# A helical minibinder against a Chloroflexota MutT protein

A tryptophan, set between a phenylalanine and a tyrosine in a short stretch of loop, is the landmark of this site on the DNA mismatch repair protein MutT from a Chloroflexota bacterium. Facing it is a 63-residue binder with four helices.

Target sequence: MKLENEQIKFCPICGTTIKNRSFGHPSCPNDHFVWYQDPKVAVGALVKKNEKLLLVKRKFPPHINKWSYPSGFVDAGEKVEDAARREVLEETNINVEIEKLLGVYSSKNNDTIYIAYSANALDNHIVTGSESLDASWFEVNKLPSLAFKHDQKILQRWKDLYWKNS

Starting binder: MTKEERQKMVADIIQYGLSSSRLKRKFKKLSKKEQEKVIKRLRKILERNGMEERLEEFFYYVL

Co-folded model of the target and the binder:
Amino acid sequence: MKLENEQIKFCPICGTTIKNRSFGHPSCPNDHFVWYQDPKVAVGALVKKNEKLLLVKRKFPPHINKWSYPSGFVDAGEKVEDAARREVLEETNINVEIEKLLGVYSSKNNDTIYIAYSANALDNHIVTGSESLDASWFEVNKLPSLAFKHDQKILQRWKDLYWKNS
Amino acid sequence: MTKEERQKMVADIIQYGLSSSRLKRKFKKLSKKEQEKVIKRLRKILERNGMEERLEEFFYYVL
């Protein structure tokens, strides 16, 4: 969870007051630290196997106890597809083959850009990761309520591409 | 881990927080004693900056 309007005041390295700017970003006068205010990039995967979708039950804010697609943040220097694969493996122990980009989802006043892929599961034995309360396969026509608005848009996009033509 | 490495890790946690899976894995690989040193410094810096709630968030996801 991100606190709005937070601004760093003191360099976390030397403790000096943050009063300089480096290309518009608050910075330490001693060049130890730049406070970057970049958007975050998250990636999720709509993972299918045998007409079922893989969901995880959220353990942390926002939307604790709600179901969503396996997802997480993309690390600097990491390919987005690799991050999607990594997050599914970490949260569920399921290996996947990334298939297609379903979409990019963003909104005003949300600092996170969400990238969604479709994926095919290469195995099916779930081990719920420590960052989720639960993980399970759900039949496409019996899905639980999903945590985020973009989860429904992603599902509809996936259905348009795959479900009615299978 | 050196003092300088710890200082850099603390700065990175403040900058990136939970949006860096690489950073979380690095922290979890530390010995408990090194983790405690990182947390102690992190708490001091966050409190000075008025960002105490970021420490709670870090505990919630990592510890």

All structures and outcomes here are computed, and no experiment supports them. In each round, a script makes substitutions in the best binder so far, the incumbent, and the variant is compared with it.

## 1. Ala11→Lys and Arg41→His

Computed binding goes down. In helix 1, lysine still meets target Pro12 and Phe33, but in helix 3, histidine only grazes Pro12, losing the arginine's hydrogen bonds to the backbone of target Pro12 and Ile13. Binder Gln15 also loses its hold on target Phe33 and Val34. Either substitution could be responsible, and the starting design stays.

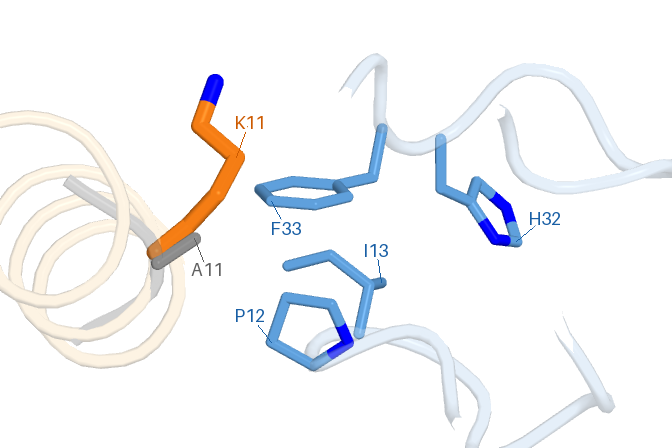
Ala11→Lys near target Pro12, Ile13 and Phe33, with the old side chain gray, the new one orange and target residues blue. Throughout, dashed lines are the polar contacts of just the one model drawn; the description keeps to bonds found in a majority of the models.

## 2. Ile14→Met, Ser19→Tyr and Ile45→Val

Predicted affinity is essentially unchanged. Met14 in helix 1 settles against target Ile8 and Pro12, which isoleucine only brushed. Tyr19, in the following loop, keeps the serine's partners, target Lys40 and Phe73, and Val45 in helix 3 stays on target Pro12. The incumbent stands.

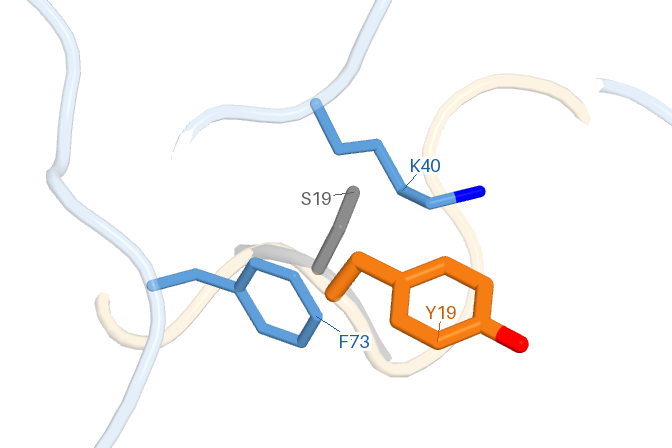
Ser19→Tyr beside target Lys40 and Phe73.

## 3. Ile14→Met, Glu57→Leu and Tyr60→Met

This trio is predicted to boost binding. Met14 again reaches target Ile8 and Pro12. In helix 4, Glu57 had hardly met target Lys2, whereas leucine nestles among target Met1, Leu3 and Pro61; Met60 retains the tyrosine's contacts with target Phe60 and Pro61. Added nonpolar burial plausibly outweighs a lost hydrogen bond from binder Ser21 to target Glu87. All three enter the incumbent.

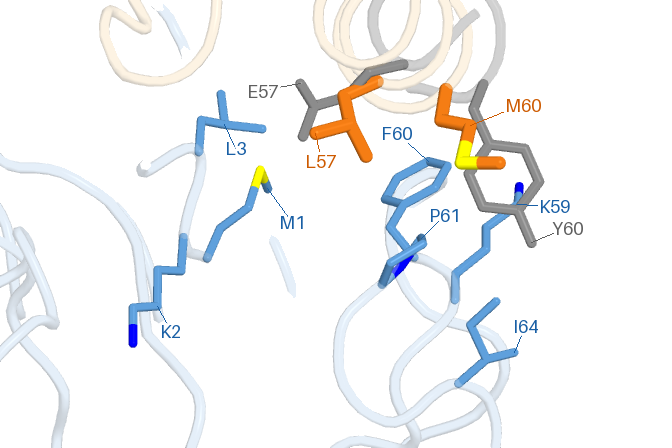
Tyr60→Met and Glu57→Leu with target Met1, Leu3, Phe60 and Pro61.

## 4. Gln15→Tyr and Ile45→Phe

Computed binding falls steeply. In helix 1, Gln15 lies along target Phe33, Trp35 and Tyr36 and hydrogen-bonds to the backbone of Val34 and Tyr36. Tyrosine trades the Val34 bond for one to target Asp38, while Phe45 spreads from target Pro12 onto Cys11 and Gly15. Binder Met14, Arg48 and Arg54 lose packing, suggesting that the added bulk displaces other side chains. Neither substitution is kept.

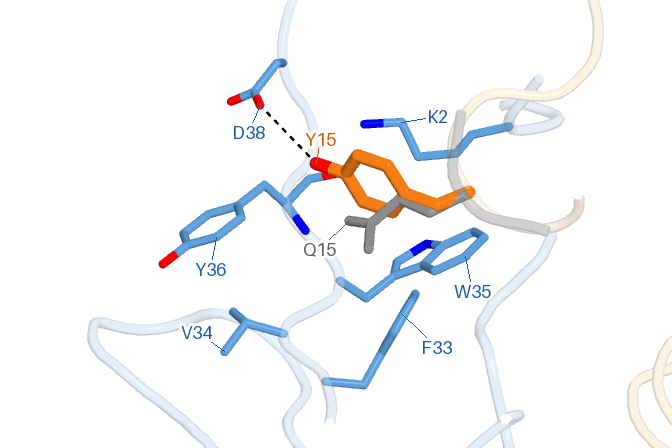
Gln15→Tyr along target Phe33, Val34, Trp35, Tyr36 and Asp38.

## 5. Ala11→Asp and Ser19→Ala

By the model, this variant is far less likely to bind. It cannot be placed reliably, so its contacts are unknown. Ala11 had faced target Pro12, Ile13 and Phe33, where a carboxylate would probably shed water without finding a partner. Removing the Ser19 hydroxyl near target Lys40 and Phe73 may also matter. The incumbent remains.

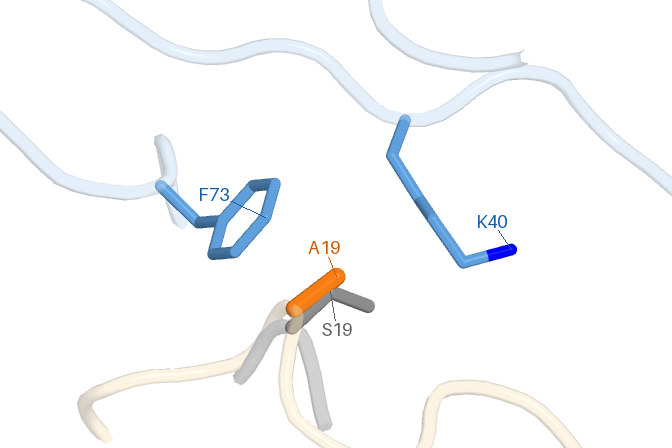
Ser19→Ala next to target Lys40 and Phe73.

## 6. Ala11→Met, Ile45→Val and Arg48→Lys

Predicted affinity is lower. Met11 and Val45 keep their predecessors' partners, yet binder Gln15 again slips off target Phe33. In helix 3, Lys48 still rests on target Phe10 but lacks the arginine's packing and backbone hydrogen bond at target Gly15. Crowding at position 11 and the loss of the guanidinium group are both plausible costs, and the set is dropped.

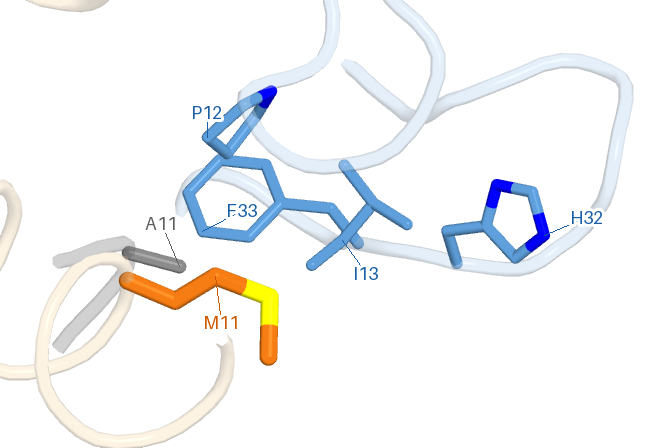
Ala11→Met facing target Pro12, Ile13 and Phe33.

## 7. Met51→Gln

This single substitution is predicted to diminish binding greatly. From the loop between helices 3 and 4, methionine fits against target Glu6, Ile8 and Trp35. Glutamine abandons them for a hydrogen bond to the backbone of target Gln7. Binder Met14 also leaves target Ile8, and binder Arg54 loses its salt bridge to target Glu6. The greasy thioether appears to organize a cluster that an amide of similar length cannot, so Met51 stays.

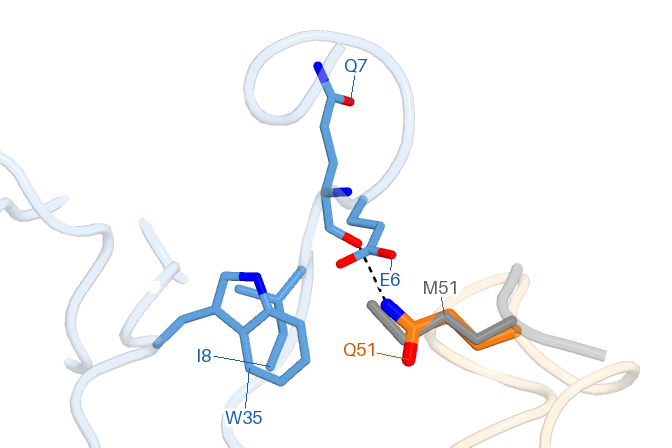
Met51→Gln among target Glu6, Gln7, Ile8 and Trp35.

## 8. Leu18→Ala and Tyr61→Asp

The model rates this pair less likely to bind. Loop residue 18 makes only glancing contact either way. In helix 4, Asp61 stays beside target Phe60 but loses the tyrosine's hydrogen bond to the backbone of target Pro61 and brings negative charge close to target Glu131. Binder Lys24 loses its salt bridge to that glutamate. Repulsion is a reasonable suspect, and the pair is set aside.

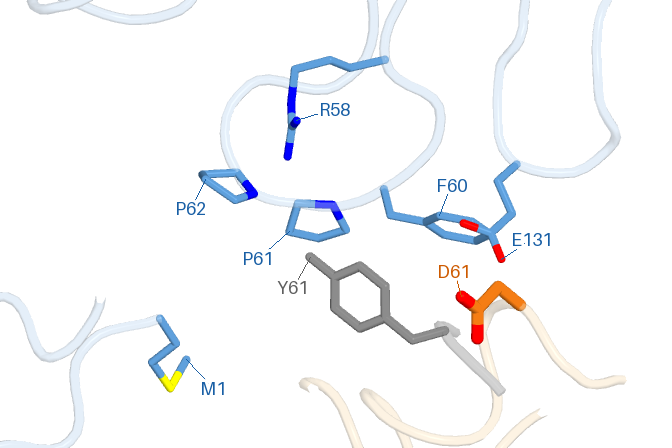
Tyr61→Asp near target Phe60, Pro61 and Glu131.

## 9. Tyr16→Phe, Leu18→Thr and Arg54→Ser

Computed binding declines. Position 16 in helix 1 remains peripheral, and Thr18 gains contact with target Met1. In helix 4, Arg54 had stretched across target Leu3, Glu6 and Trp35, forming a salt bridge with Glu6; serine offers only a hydrogen bond to Glu6 and contact with Met1. Losing the long cationic side chain is the likeliest cost. None of the three is adopted.

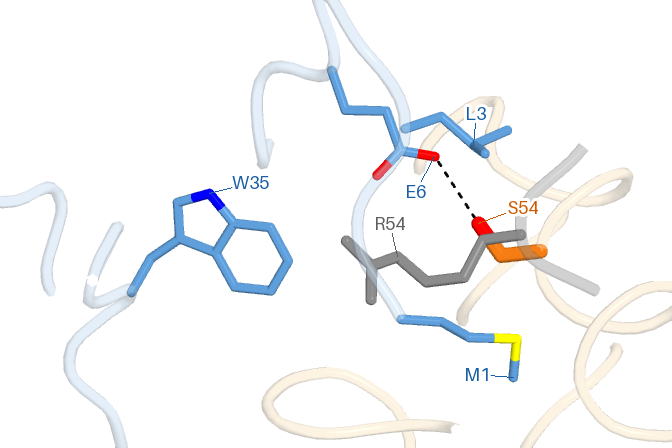
Arg54→Ser with target Met1, Leu3, Glu6 and Trp35.

## 10. Ser19→Tyr

Predicted affinity is higher. The partners are still target Lys40 and Phe73, but a ring can cover more of the lysine's hydrocarbon stem and the phenyl group than serine can. Binder Tyr16 also gains a hydrogen bond to target Asp38. Tyr19 joins the incumbent. It was part of a neutral set in round 2, a reminder that a group's outcome need not describe each member.

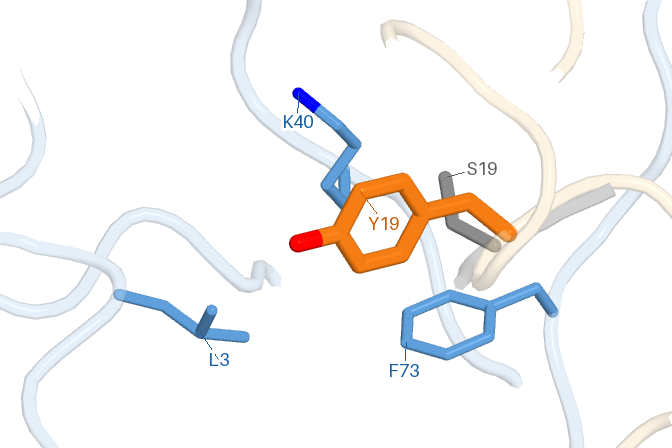
Ser19→Tyr with target Leu3, Lys40 and Phe73.

## 11. Ser21→Leu and Glu53→Leu

Computed binding drops sharply, and the model finds no dependable placement. In helix 2, Ser21 had hydrogen-bonded to target Arg86 and, through its backbone, to target Asp75. In helix 4, Glu53 had touched target Met1 and bonded to the backbone of Lys2. Leucine side chains cannot form hydrogen bonds, which may explain the result. Both polar residues stay.

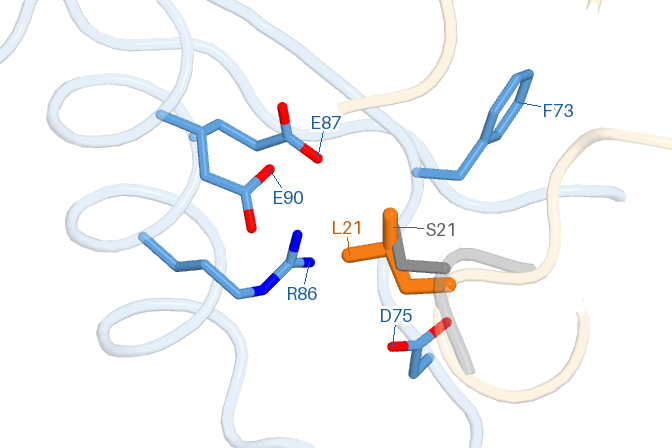
Ser21→Leu near target Asp75, Arg86 and Glu87, with the variant laid onto the earlier design's pose.

## 12. Met14→Gly and Tyr16→Leu

Predicted affinity is much lower, again without a trustworthy complex. Glycine removes the side chain that lay against target Ile8, Pro12 and Trp35, and it may loosen helix 1 as well. Leucine cannot reproduce the bond from Tyr16 to target Asp38. The two effects cannot be separated here, and the incumbent holds.

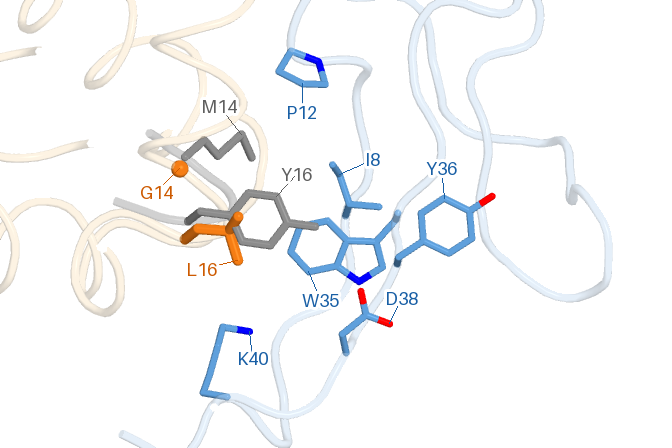
Met14→Gly and Tyr16→Leu with target Ile8, Pro12, Trp35 and Asp38.

## 13. Ala11→Val and Arg48→Lys

These substitutions are predicted to diminish binding. Valine keeps target Pro12, Ile13 and Phe33, but binder Gln7, Met14 and Gln15 lose contacts with target Ile13, Ile8 and Phe33, respectively. Lys48 once more misses the backbone of target Gly15. As in round 6, a larger residue 11 and a shorter residue 48 are both suspects, and neither is retained.

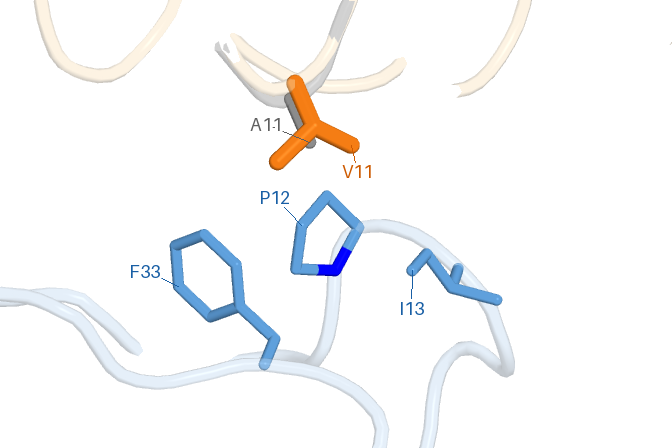
Ala11→Val against target Pro12, Ile13 and Phe33.

## 14. Glu53→Lys

Computed binding holds about level. Lysine gives up target Met1 and the backbone bond to Lys2, leaning on target Leu3 instead. Tolerance of a charge reversal suggests that this position is permissive, and hints that Ser21→Leu mattered more in round 11. Glu53 remains.

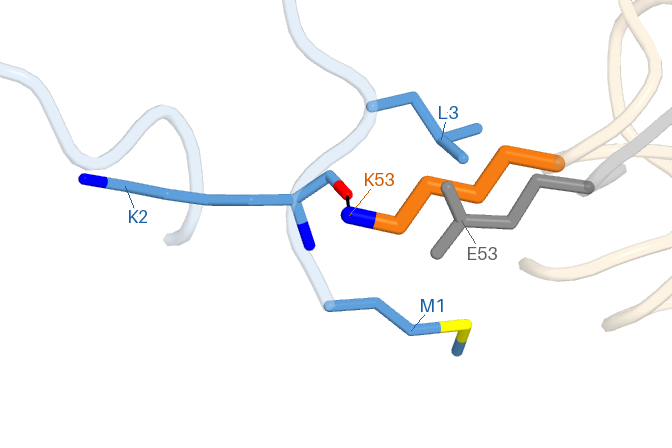
Glu53→Lys beside target Met1, Lys2 and Leu3.

## 15. Ala11→Tyr

The variant is much less likely to bind, by the model. Tyrosine touches target Pro12 and Ile13 but loses Phe33, and binder Gln7 loses its bond to the backbone of target Ile13. This isolated substitution suggests that helix 1 approaches too closely for a ring. Lysine, aspartate, methionine and valine here also belonged to losing variants, consistent with a small nonpolar niche. Ala11 stays.

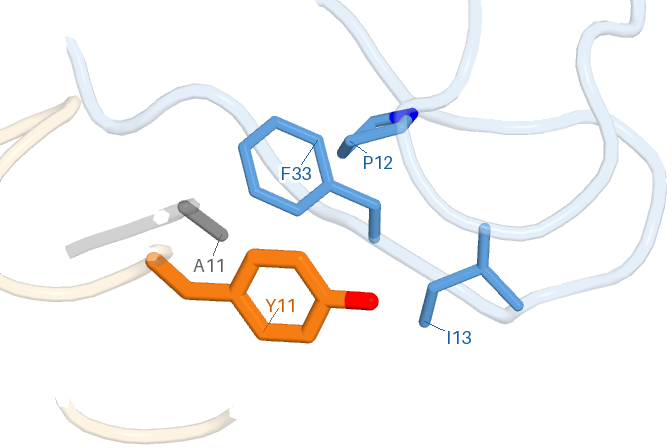
Ala11→Tyr at target Pro12, Ile13 and Phe33.

## 16. Ile45→Val and Tyr61→Lys

Computed binding goes up. Val45 still meets target Pro12, and Lys61 still meets target Phe60. Binder Leu18 gains contact with target Leu3, while binder Met60 leaves target Pro61. These shifts explain little, although positive charge near target Glu131 could help, the converse of round 8. Both substitutions pass into the incumbent.

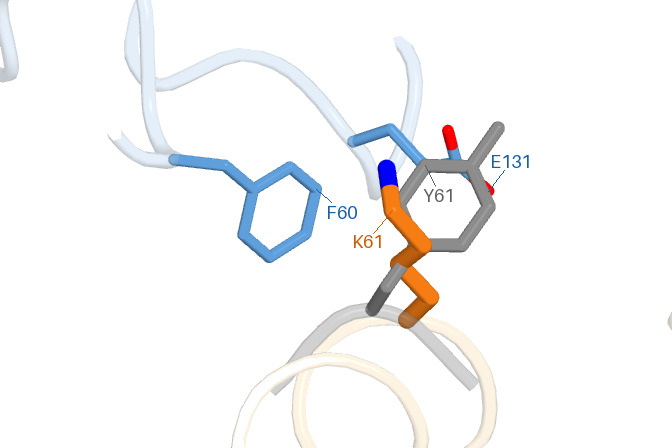
Tyr61→Lys near target Phe60 and Glu131.

## 17. Lys24→Arg and Phe59→Leu

The model finds this pair more likely to bind. In helix 2, arginine preserves the lysine's salt bridge to target Glu131, while position 59 in helix 4 has no lasting target contact before or after. Binder Glu53 and Leu57 lose contacts with target Lys2 and Met1, respectively, so the interface does not account for the gain. Better ion pairing or internal packing is conceivable. Both are kept.

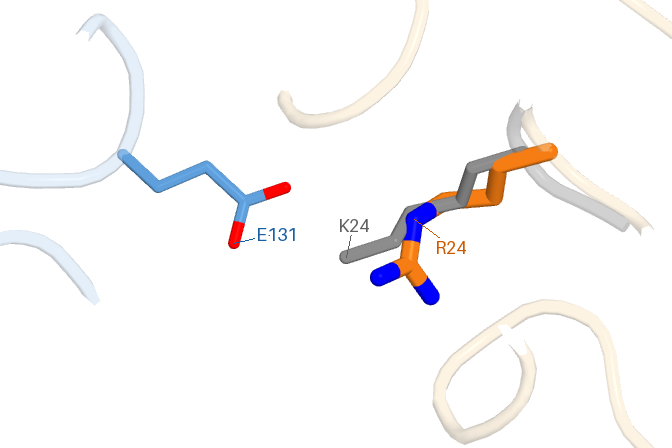
Lys24→Arg opposite target Glu131.

## 18. Tyr16→Lys

Predicted affinity is about the same. Tyr16 by now only skims target Tyr36 and Asp38, and lysine makes no persistent contact. The ring seems dispensable, which points toward Met14→Gly as the larger cost in round 12. The incumbent is unchanged.

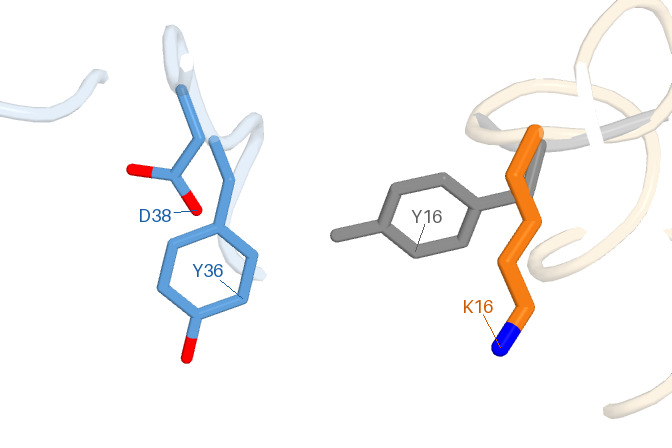
Tyr16→Lys near target Tyr36 and Asp38.

## What the target asks of a binder

The best design is the incumbent from round 17, with a confidently modelled interface and a predicted affinity far above that of the start. It carries Ile14→Met, Ser19→Tyr, Lys24→Arg, Ile45→Val, Glu57→Leu, Phe59→Leu, Tyr60→Met and Tyr61→Lys.

Final binder: MTKEERQKMVADIMQYGLYSSRLRRKFKKLSKKEQEKVIKRLRKVLERNGMEERLELFLMKVL

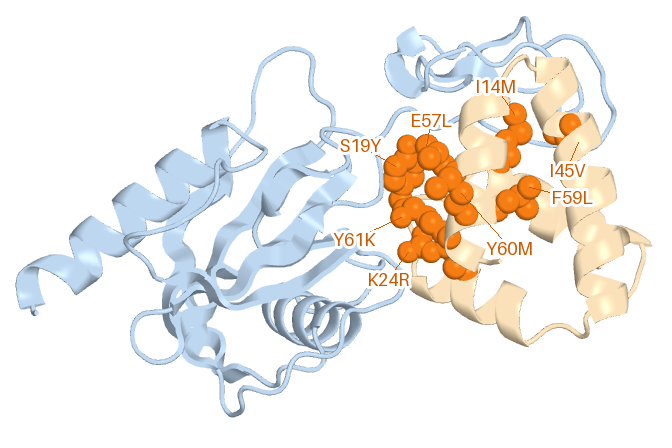
The final complex, with the target pale blue, the binder pale orange and side chains that differ from the start as orange spheres.

The predictions favor a closely fitted nonpolar center: binder Met14 and Met51 against target Ile8 and Trp35, a small Ala11 against target Pro12 and Phe33, and a compact aliphatic residue at 45. Farther out, they favor an aromatic ring at 19 over target Lys40 and Phe73, with Leu57 and Met60 covering target Leu3, Pro61 and Phe60. The evidence is most direct for positions 11, 19 and 51, each tested alone.

Around this center, the favored designs bond to the target's backbone through binder Gln15, Arg41, Arg48 and Asn49, and keep a small polar Ser21 by target Asp75 and Arg86. They also answer acids with long cations: binder Arg54 pairs with target Glu6, Arg25 with Asp75, and Arg24 and Lys61 with Glu131. Binder positions 16 and 53 each tolerate lysine.

The predictions argue most clearly against a bulky ring at 11 and a polar amide at 51. From combined substitutions, they also discourage added bulk at 15 and 45, glycine at 14, leucine at 21, shortening the arginines at 41, 48 and 54, and negative charge at 11 or beside target Glu131.